Designing a minibinder against a CARD domain-containing protein

A protein surface crowded with charged side chains is a difficult thing to bind. Water already solvates those groups well, so a partner has to replace the interactions it displaces while also fitting the nonpolar atoms between them. The target here, a CARD domain-containing protein from Percomorphaceae (possibly a single domain of it), offers such a site, with basic, acidic and hydrophobic residues spread over helices and loops.

Target sequence: MTSIISEPGWHFVDRHRIALIDRVSDTVAILDKLLDKGLISEERFDAVRALNTTQDQMREIIKSVKSTNAAKDAFYEILNGMKALMPLMSELEGSQ

Starting minibinder, 81 residues: SPRLHVRAYMRKIERGKRKLERAIENGDARAVRRLMKVLRNMNDSAEDELEEAGVSNEEIDEVMRALNALLEEVSAAMAAL

Structure prediction before any mutation:
Amino acid sequence: MTSIISEPGWHFVDRHRIALIDRVSDTVAILDKLLDKGLISEERFDAVRALNTTQDQMREIIKSVKSTNAAKDAFYEILNGMKALMPLMSELEGSQ
Amino acid sequence: SPRLHVRAYMRKIERGKRKLERAIENGDARAVRRLMKVLRNMNDSAEDELEEAGVSNEEIDEVMRALNALLEEVSAAMAAL
Repeated sequence: MTSIISEPGWHFVDRHRIALIDRVSDTVAILDKLLDKGLISEERFDAVRALNTTQDQMREIIKSVKSTNAAKDAFYEILNGMKALMPLMSELEGSQ
Repeated sequence: SPRLHVRAYMRKIERGKRKLERAIENGDARAVRRLMKVLRNMNDSAEDELEEAGVSNEEIDEVMRALNALLEEVSAAMAAL
């Protein structure tokens, strides 16, 4: 597993916060995967899913994983494994 | 108050810009790396602090955008120095 956190800068998730909020709409799939990995509780899943916009949902998803580099790495791996996000992830990784 | 919290963050960002300018002028790579650490810590806590202060999502996004732009400048300086 290659860790983005080994760079002297900042983690991929932190660097690309705005782009993730603005351009990721498949938030329910991400929430399902976070729940499966034990990274959020059922209560947190329900609270985030109830928000009216994908932007607000993504803000809360990022808040849920930003406390540790391990959680950020897991979130990155979820994003990197989603075929629908491949163009976005390729673009963001090229801008590093 | 929400406005005071936003102003405080914008002042911190402006101080960071001045510190970066001086570090670049002096070729001071260590100062740039120290600034990166300070700004990363700020980036980790700013959103929650602003939200607790009652700042709107739009204003939080403006602060986070300004902070992210400074972090990009600092990252570029780390690569150059």

All structures and binding effects described here are inferred by computation, and none has been measured. Each design makes one change to the parent sequence, meaning the best binder so far.

The first design is M64Y, in helix 3 of the binder, where the methionine rests against target R17. Predicted binding is much stronger, and M64Y enters the parent sequence. The tyrosine also lies against R17, while binder N68 gains a hydrogen bond to the backbone of target D14 and binder E72 settles against target R15. A flat, rigid ring probably supports the arginine better than a flexible chain does, and may help seat the rest of the helix.

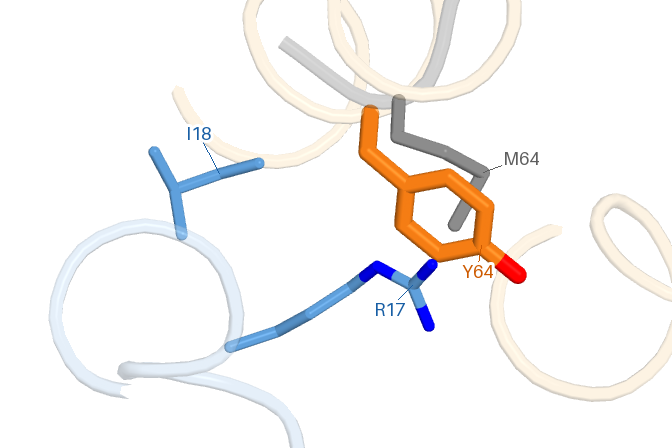
M64Y beside target R17 and I18, with the old side chain in gray, the new one in orange and target residues in blue. Only one of the repeated predictions is pictured each time, with dashes for its possible hydrogen bonds; some don't hold up in repeat predictions, and the text doesn't count them.

E72N replaces a binder glutamate that contacts target W10 and R15 and forms a salt bridge with the latter. The change is predicted to diminish binding, so E72 stays. Asparagine only grazes those residues, and the hydrogen bond from binder N68 to the target D14 backbone disappears. Losing both reach and negative charge beside an arginine is the likely cost.

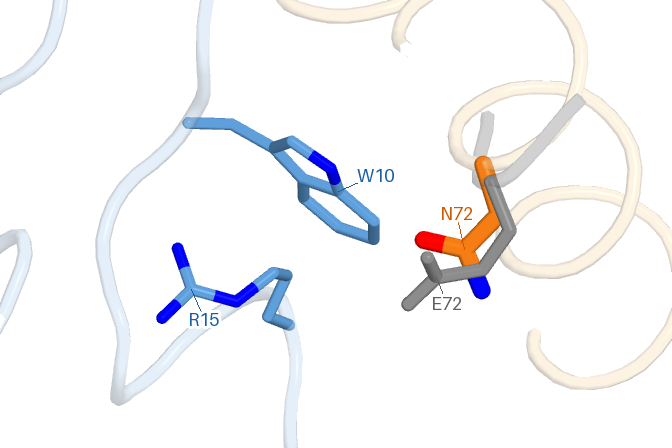
E72N with target W10 and R15.

R65M alters a helix 3 arginine that only brushes target I18. This design is inferior by the score and is set aside. Methionine makes fuller contact with I18, so the contacts alone do not explain the result. The arginine's charge or its compatibility with water may matter more here than added packing.

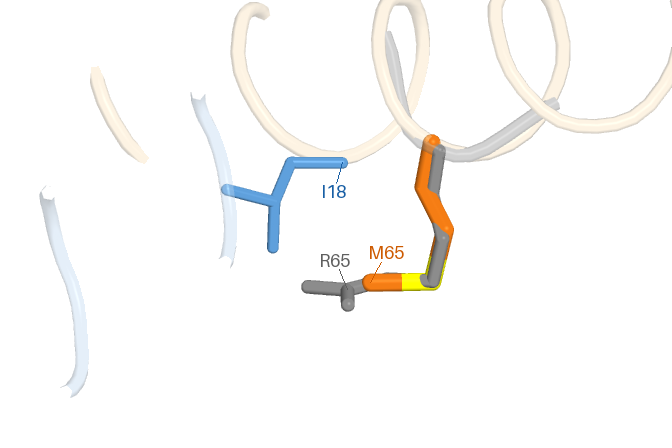
R65M next to target I18.

Y64D puts an acid in place of the binder tyrosine lying against target R17. It is predicted to destabilize the complex, and the parent sequence keeps Y64. Aspartate forms a salt bridge with R17 and touches target I18, but the contacts that binder N68 and E72 gained with the tyrosine are lost. An ion pair, which is costly to strip of water, apparently cannot replace the broad ring.

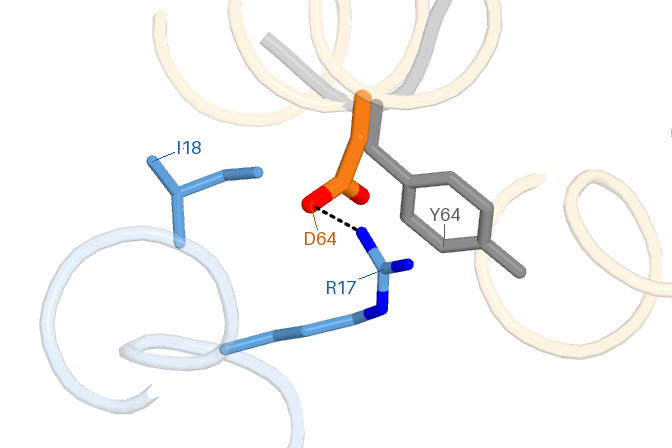
Y64D with target R17 and I18.

In R65F, the binder arginine at the edge of target I18 becomes aromatic. Predicted binding is much weaker, and R65 remains. Phenylalanine presses against I18, as methionine does. Both hydrophobic replacements add contact yet fare worse, which suggests that this position is better served by a charged, well-solvated side chain.

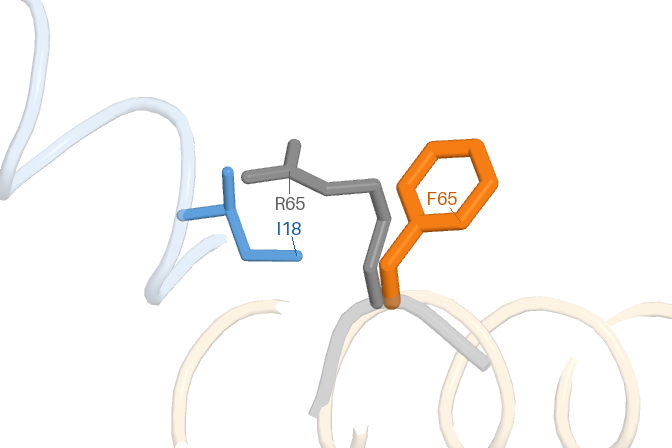
R65F next to target I18.

E51H moves to binder helix 2, where the glutamate pairs with target K63 but also sits near the like charge of target E60. The change is predicted to be damaging and is dropped. Histidine finds no lasting contact with the target. The attraction to K63 seems to be worth more than relief from E60.

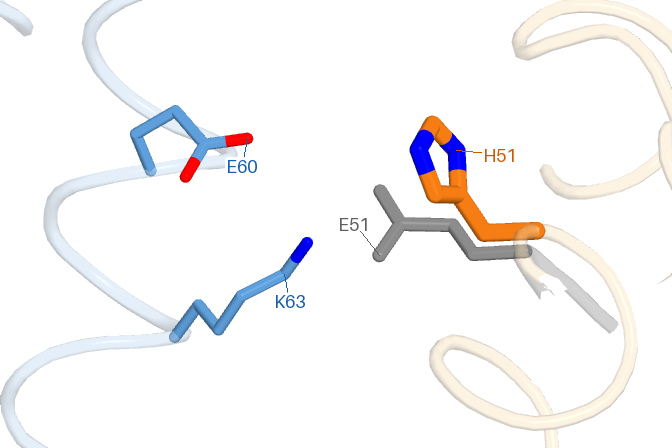
E51H with target E60 and K63.

M78Y changes a residue near the end of binder helix 3 that makes glancing contact with target P8. It is predicted to be tolerated, with no clear gain, so M78 is retained. The tyrosine has no consistent partner on the target. Elsewhere, binder Y64 picks up target I18 and binder E72 loses its packing against target R15, small adjustments that may offset each other.

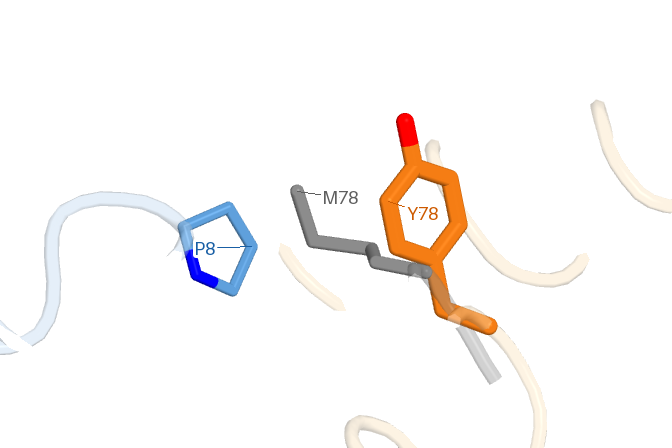
M78Y near target P8.

L71I swaps the binder leucine that leans on target W10 for its isomer. Predicted binding is weaker, and L71 stays. Isoleucine still touches W10, so no lost partner accounts for the difference. Branching next to the backbone may suit the helix less well, or present a poorer shape to the indole ring.

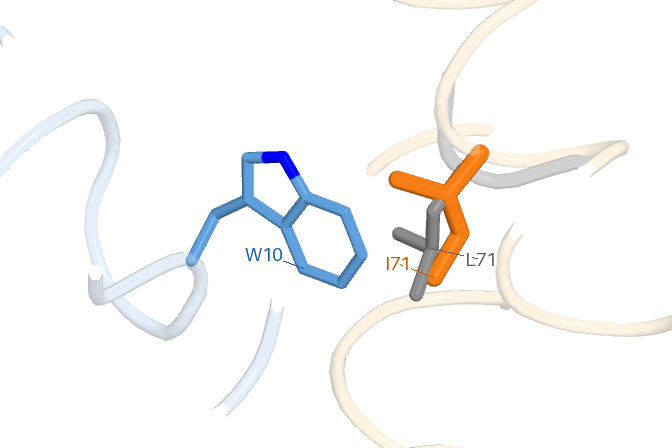
L71I beside target W10.

Y64F removes just the hydroxyl from the binder ring that meets target R17. This is predicted to diminish binding and is not carried forward. Phenylalanine contacts target R17 and I18, but binder N68 loses its hydrogen bond to the target D14 backbone. The hydroxyl therefore appears to contribute, perhaps through ring placement or solvation, although no hydrogen bond from it to the target is evident.

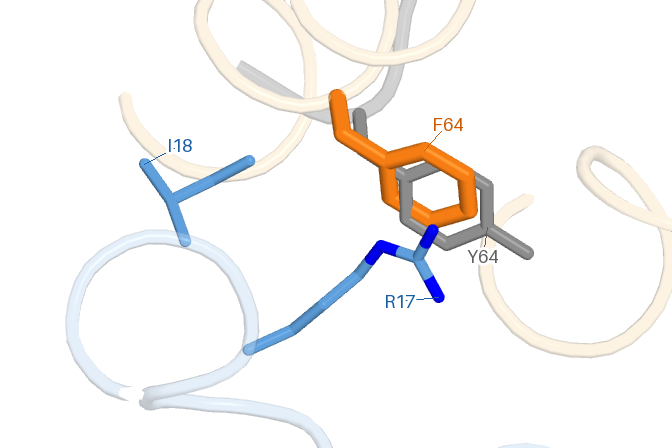
Y64F with target R17 and I18.

E47Q neutralizes a binder helix 2 glutamate that forms salt bridges with target R17 and K66 and lies against target K63. The design is inferior by the score, leaving E47 in place. Glutamine keeps only a hydrogen bond to R17, and binder E72 no longer packs against target R15. Because the amide is nearly the same size as the acid, charge is probably what this basic cluster favors.

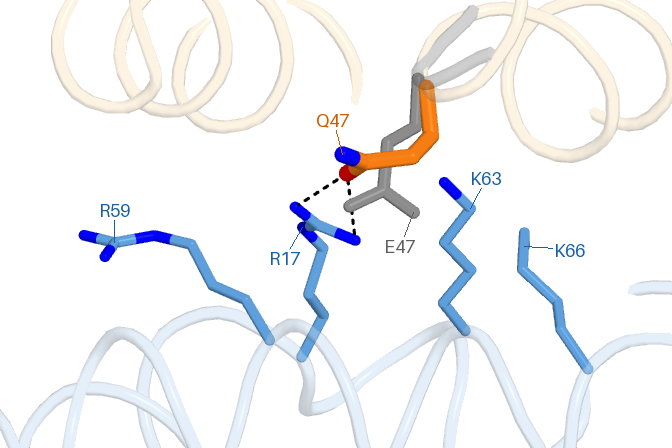
E47Q among target R17, R59, K63 and K66.

N43F replaces a binder helix 2 asparagine that scarcely reaches target W10 and D14. The change is predicted to be advantageous and joins M64Y in the parent sequence. Phenylalanine lies against both residues, binder M36 and L39 close in on W10, and binder Y64 reaches target I18. Binder D44 also no longer sits near the like charge of D14, though binder N68 gives up its contact with W10 and its bond to the D14 backbone. The ring plausibly completes a hydrophobic cradle for the tryptophan that outweighs those losses.

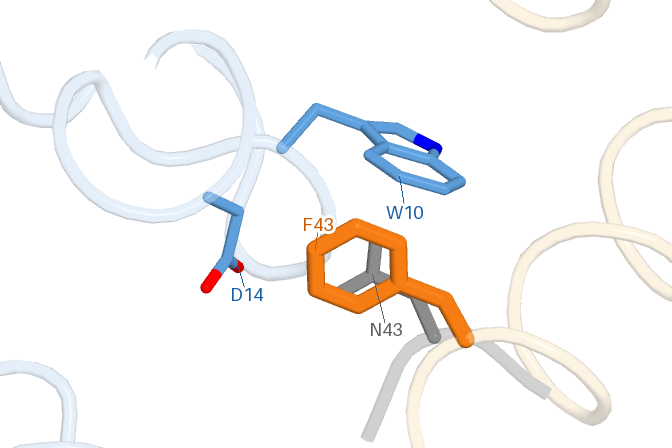
N43F with target W10 and D14.

L81Q changes the binder's C-terminal leucine, which has no persistent contact with the target. Predicted binding is essentially unchanged, and L81 is kept. Glutamine likewise engages nothing, as expected for a chain end away from the interface.

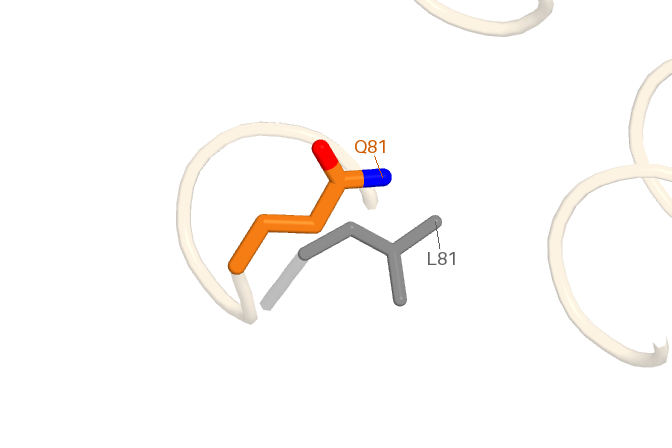
L81Q, with no target residue near enough to be drawn.

F43M exchanges the binder ring on target W10 and D14 for a flexible hydrophobic chain. It is predicted to destabilize the complex severely, so F43 stays. Methionine touches the same residues, but binder L39 leaves W10 and binder D44 again approaches D14. Binder R40 loses its salt bridge to D14, moves away from target K72 and bonds to the backbone of target P8. Hydrophobicity alone seems insufficient, and the ring's shape may organize its neighbors.

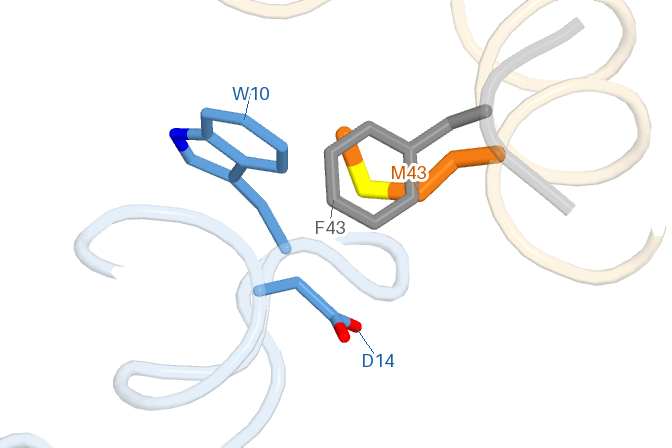
F43M with target W10 and D14.

E47K reverses the charge of the binder glutamate that bridges target R17 and K66 alongside K63. Predicted binding is far weaker, and the change is discarded. No reliable arrangement of the complex emerges, so the lysine's contacts cannot be described. Repulsion from the basic cluster is the likely cause, in keeping with the milder penalty for neutral glutamine.

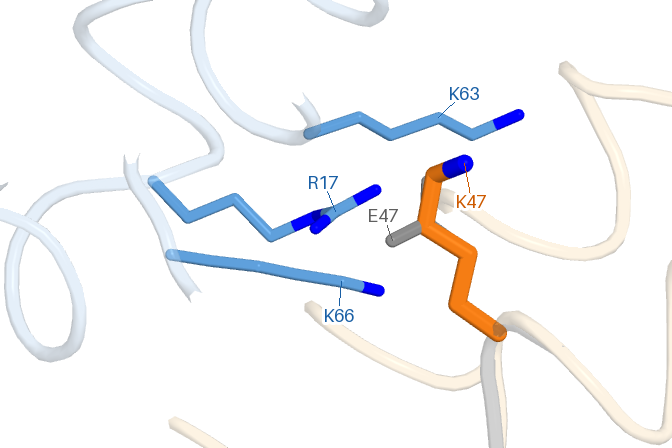
E47K laid onto the pose of the parent sequence, with target R17, K63 and K66.

L71F enlarges the binder leucine that sits against target W10. The change is predicted to be tolerated but brings no clear benefit, and the parent sequence keeps leucine. Phenylalanine contacts target W10 and R15, and binder E72 gains a salt bridge with R15, so added contacts need not mean a better design. Leucine and phenylalanine both branch farther from the backbone than isoleucine, which may be why either fits.

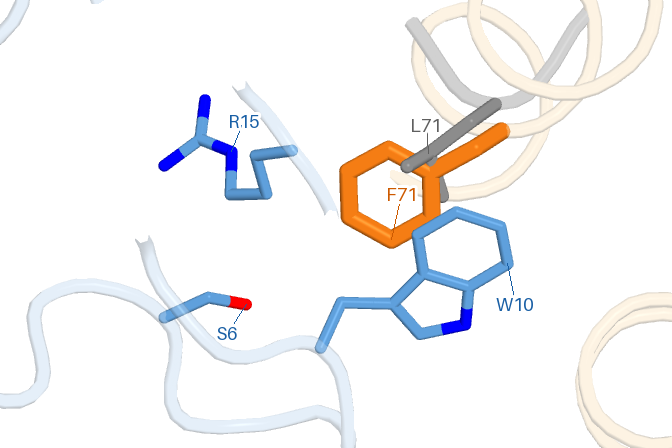
L71F with target S6, W10 and R15.

R40K changes a binder arginine that lies against target W10, forms a salt bridge with target D14 and hydrogen bonds to the backbone of target G9, all while close to the like charge of target K72. It is predicted to be highly damaging, and R40 is retained. Lysine touches G9 and W10 but makes neither polar interaction. Binder D44 comes near D14, and binder N68 loses its bond to the target R15 backbone. Positive charge is apparently not enough, probably because the flat guanidinium group can donate hydrogen bonds across a wider span than an amine.

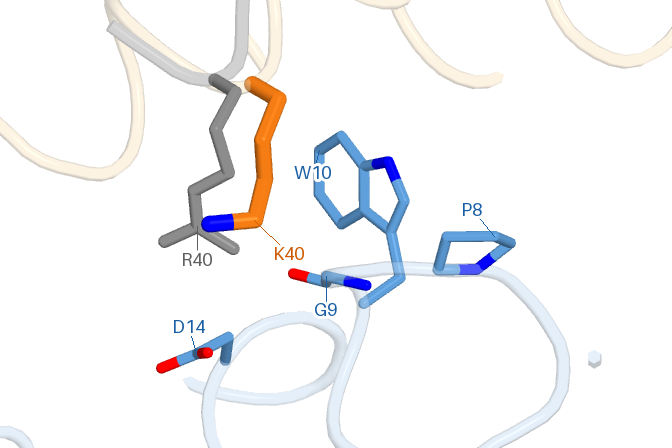
R40K with target P8, G9, W10 and D14.

L70I alters a binder helix 3 leucine that has no regular contact with the target. The change is predicted to boost binding and is added to the parent sequence. Isoleucine does not engage the target either, but binder N68 gains hydrogen bonds to the backbone of target D14 and I18, and binder L71 meets target R15. Binder D48 loses its salt bridge with target K66, while binder E51 is no longer close to target E60. The effect appears indirect, perhaps a shift in the binder's own packing that adjusts how helix 3 sits.

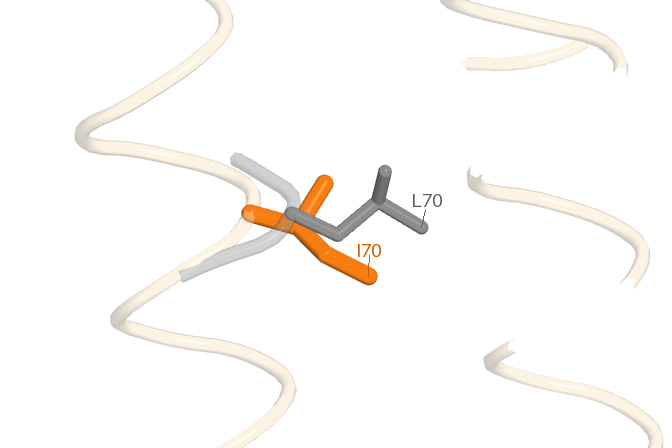
L70I, with no target residue close enough to show.

Y64A trims the binder tyrosine covering target R17 and I18 to a methyl group. This design is far inferior by the score, and Y64 stays. Alanine hardly reaches either residue, the binder shifts on the target, and its F43 comes away from target W10 and D14. Binder D48 and D61 gain salt bridges with target K66 and R17, respectively, and D61 escapes the like charge of target D22, but these do not compensate. The tyrosine seems to hold the pose on which the other contacts depend.

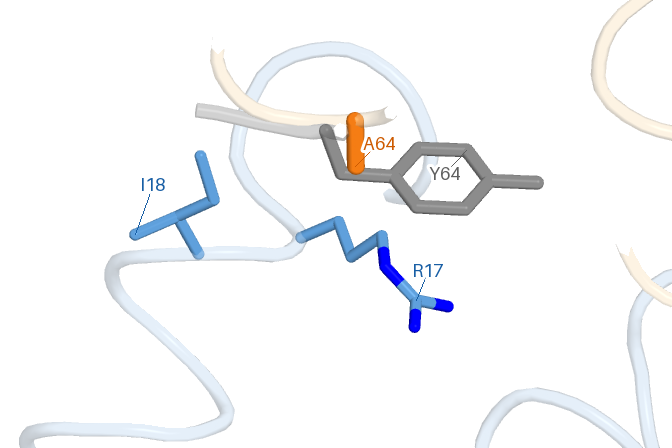
Y64A with target R17 and I18.

The best design overall carries M64Y, N43F and L70I. Its predicted binding is much stronger than that of the starting minibinder, and its interface is modelled with confidence.

Final sequence: SPRLHVRAYMRKIERGKRKLERAIENGDARAVRRLMKVLRNMFDSAEDELEEAGVSNEEIDEVYRALNAILEEVSAAMAAL

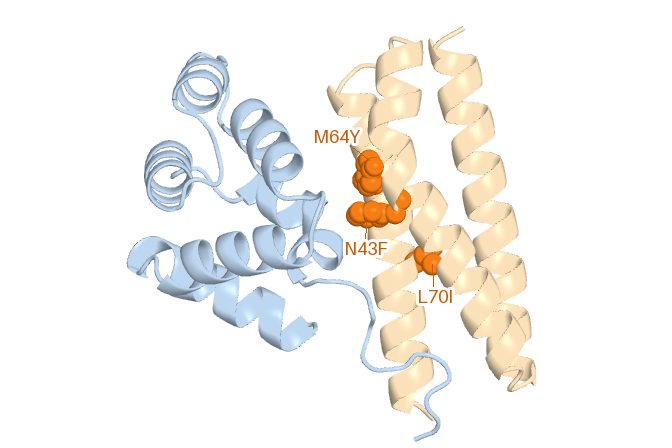
The whole final complex, with the target in pale blue, the binder in pale orange and the side chains that differ from the start as orange spheres.

The predictions favor a binder that lays helices 2 and 3 across this site with an aromatic anchor on each. Tyrosine at binder position 64 covers target R17 and I18 and outperforms methionine, aspartate, phenylalanine and alanine. Phenylalanine at binder position 43 meets target W10 and D14, with binder M36, L39 and L71 also gathered around the tryptophan. Binder position 71 accepts leucine or phenylalanine, while isoleucine is preferred to leucine at position 70, outside the direct interface. Binder V32, V74 and M78 extend the nonpolar contact to target I4 and I5, though their importance is not established.

Around these anchors, the predictions favor specific polar groups on the binder: arginine at 40 for target D14, glutamate at 47 for target R17 and K66, glutamate at 51 for target K63, and arginine at 65, which pairs with target D22 in the final model. Glutamate is preferred to asparagine at binder position 72, although it is not among the final contacts. Binder N68 bonds to the target backbone, and binder N57 and D61 engage target D56 and R59, but none of these is varied here.

The changes to avoid, by these predictions, are shrinking either aromatic anchor, removing or reversing the negative charges that face the target's basic residues, substituting lysine at binder position 40 or isoleucine at 71, and trading binder R65 for a hydrophobic side chain merely to gain contact.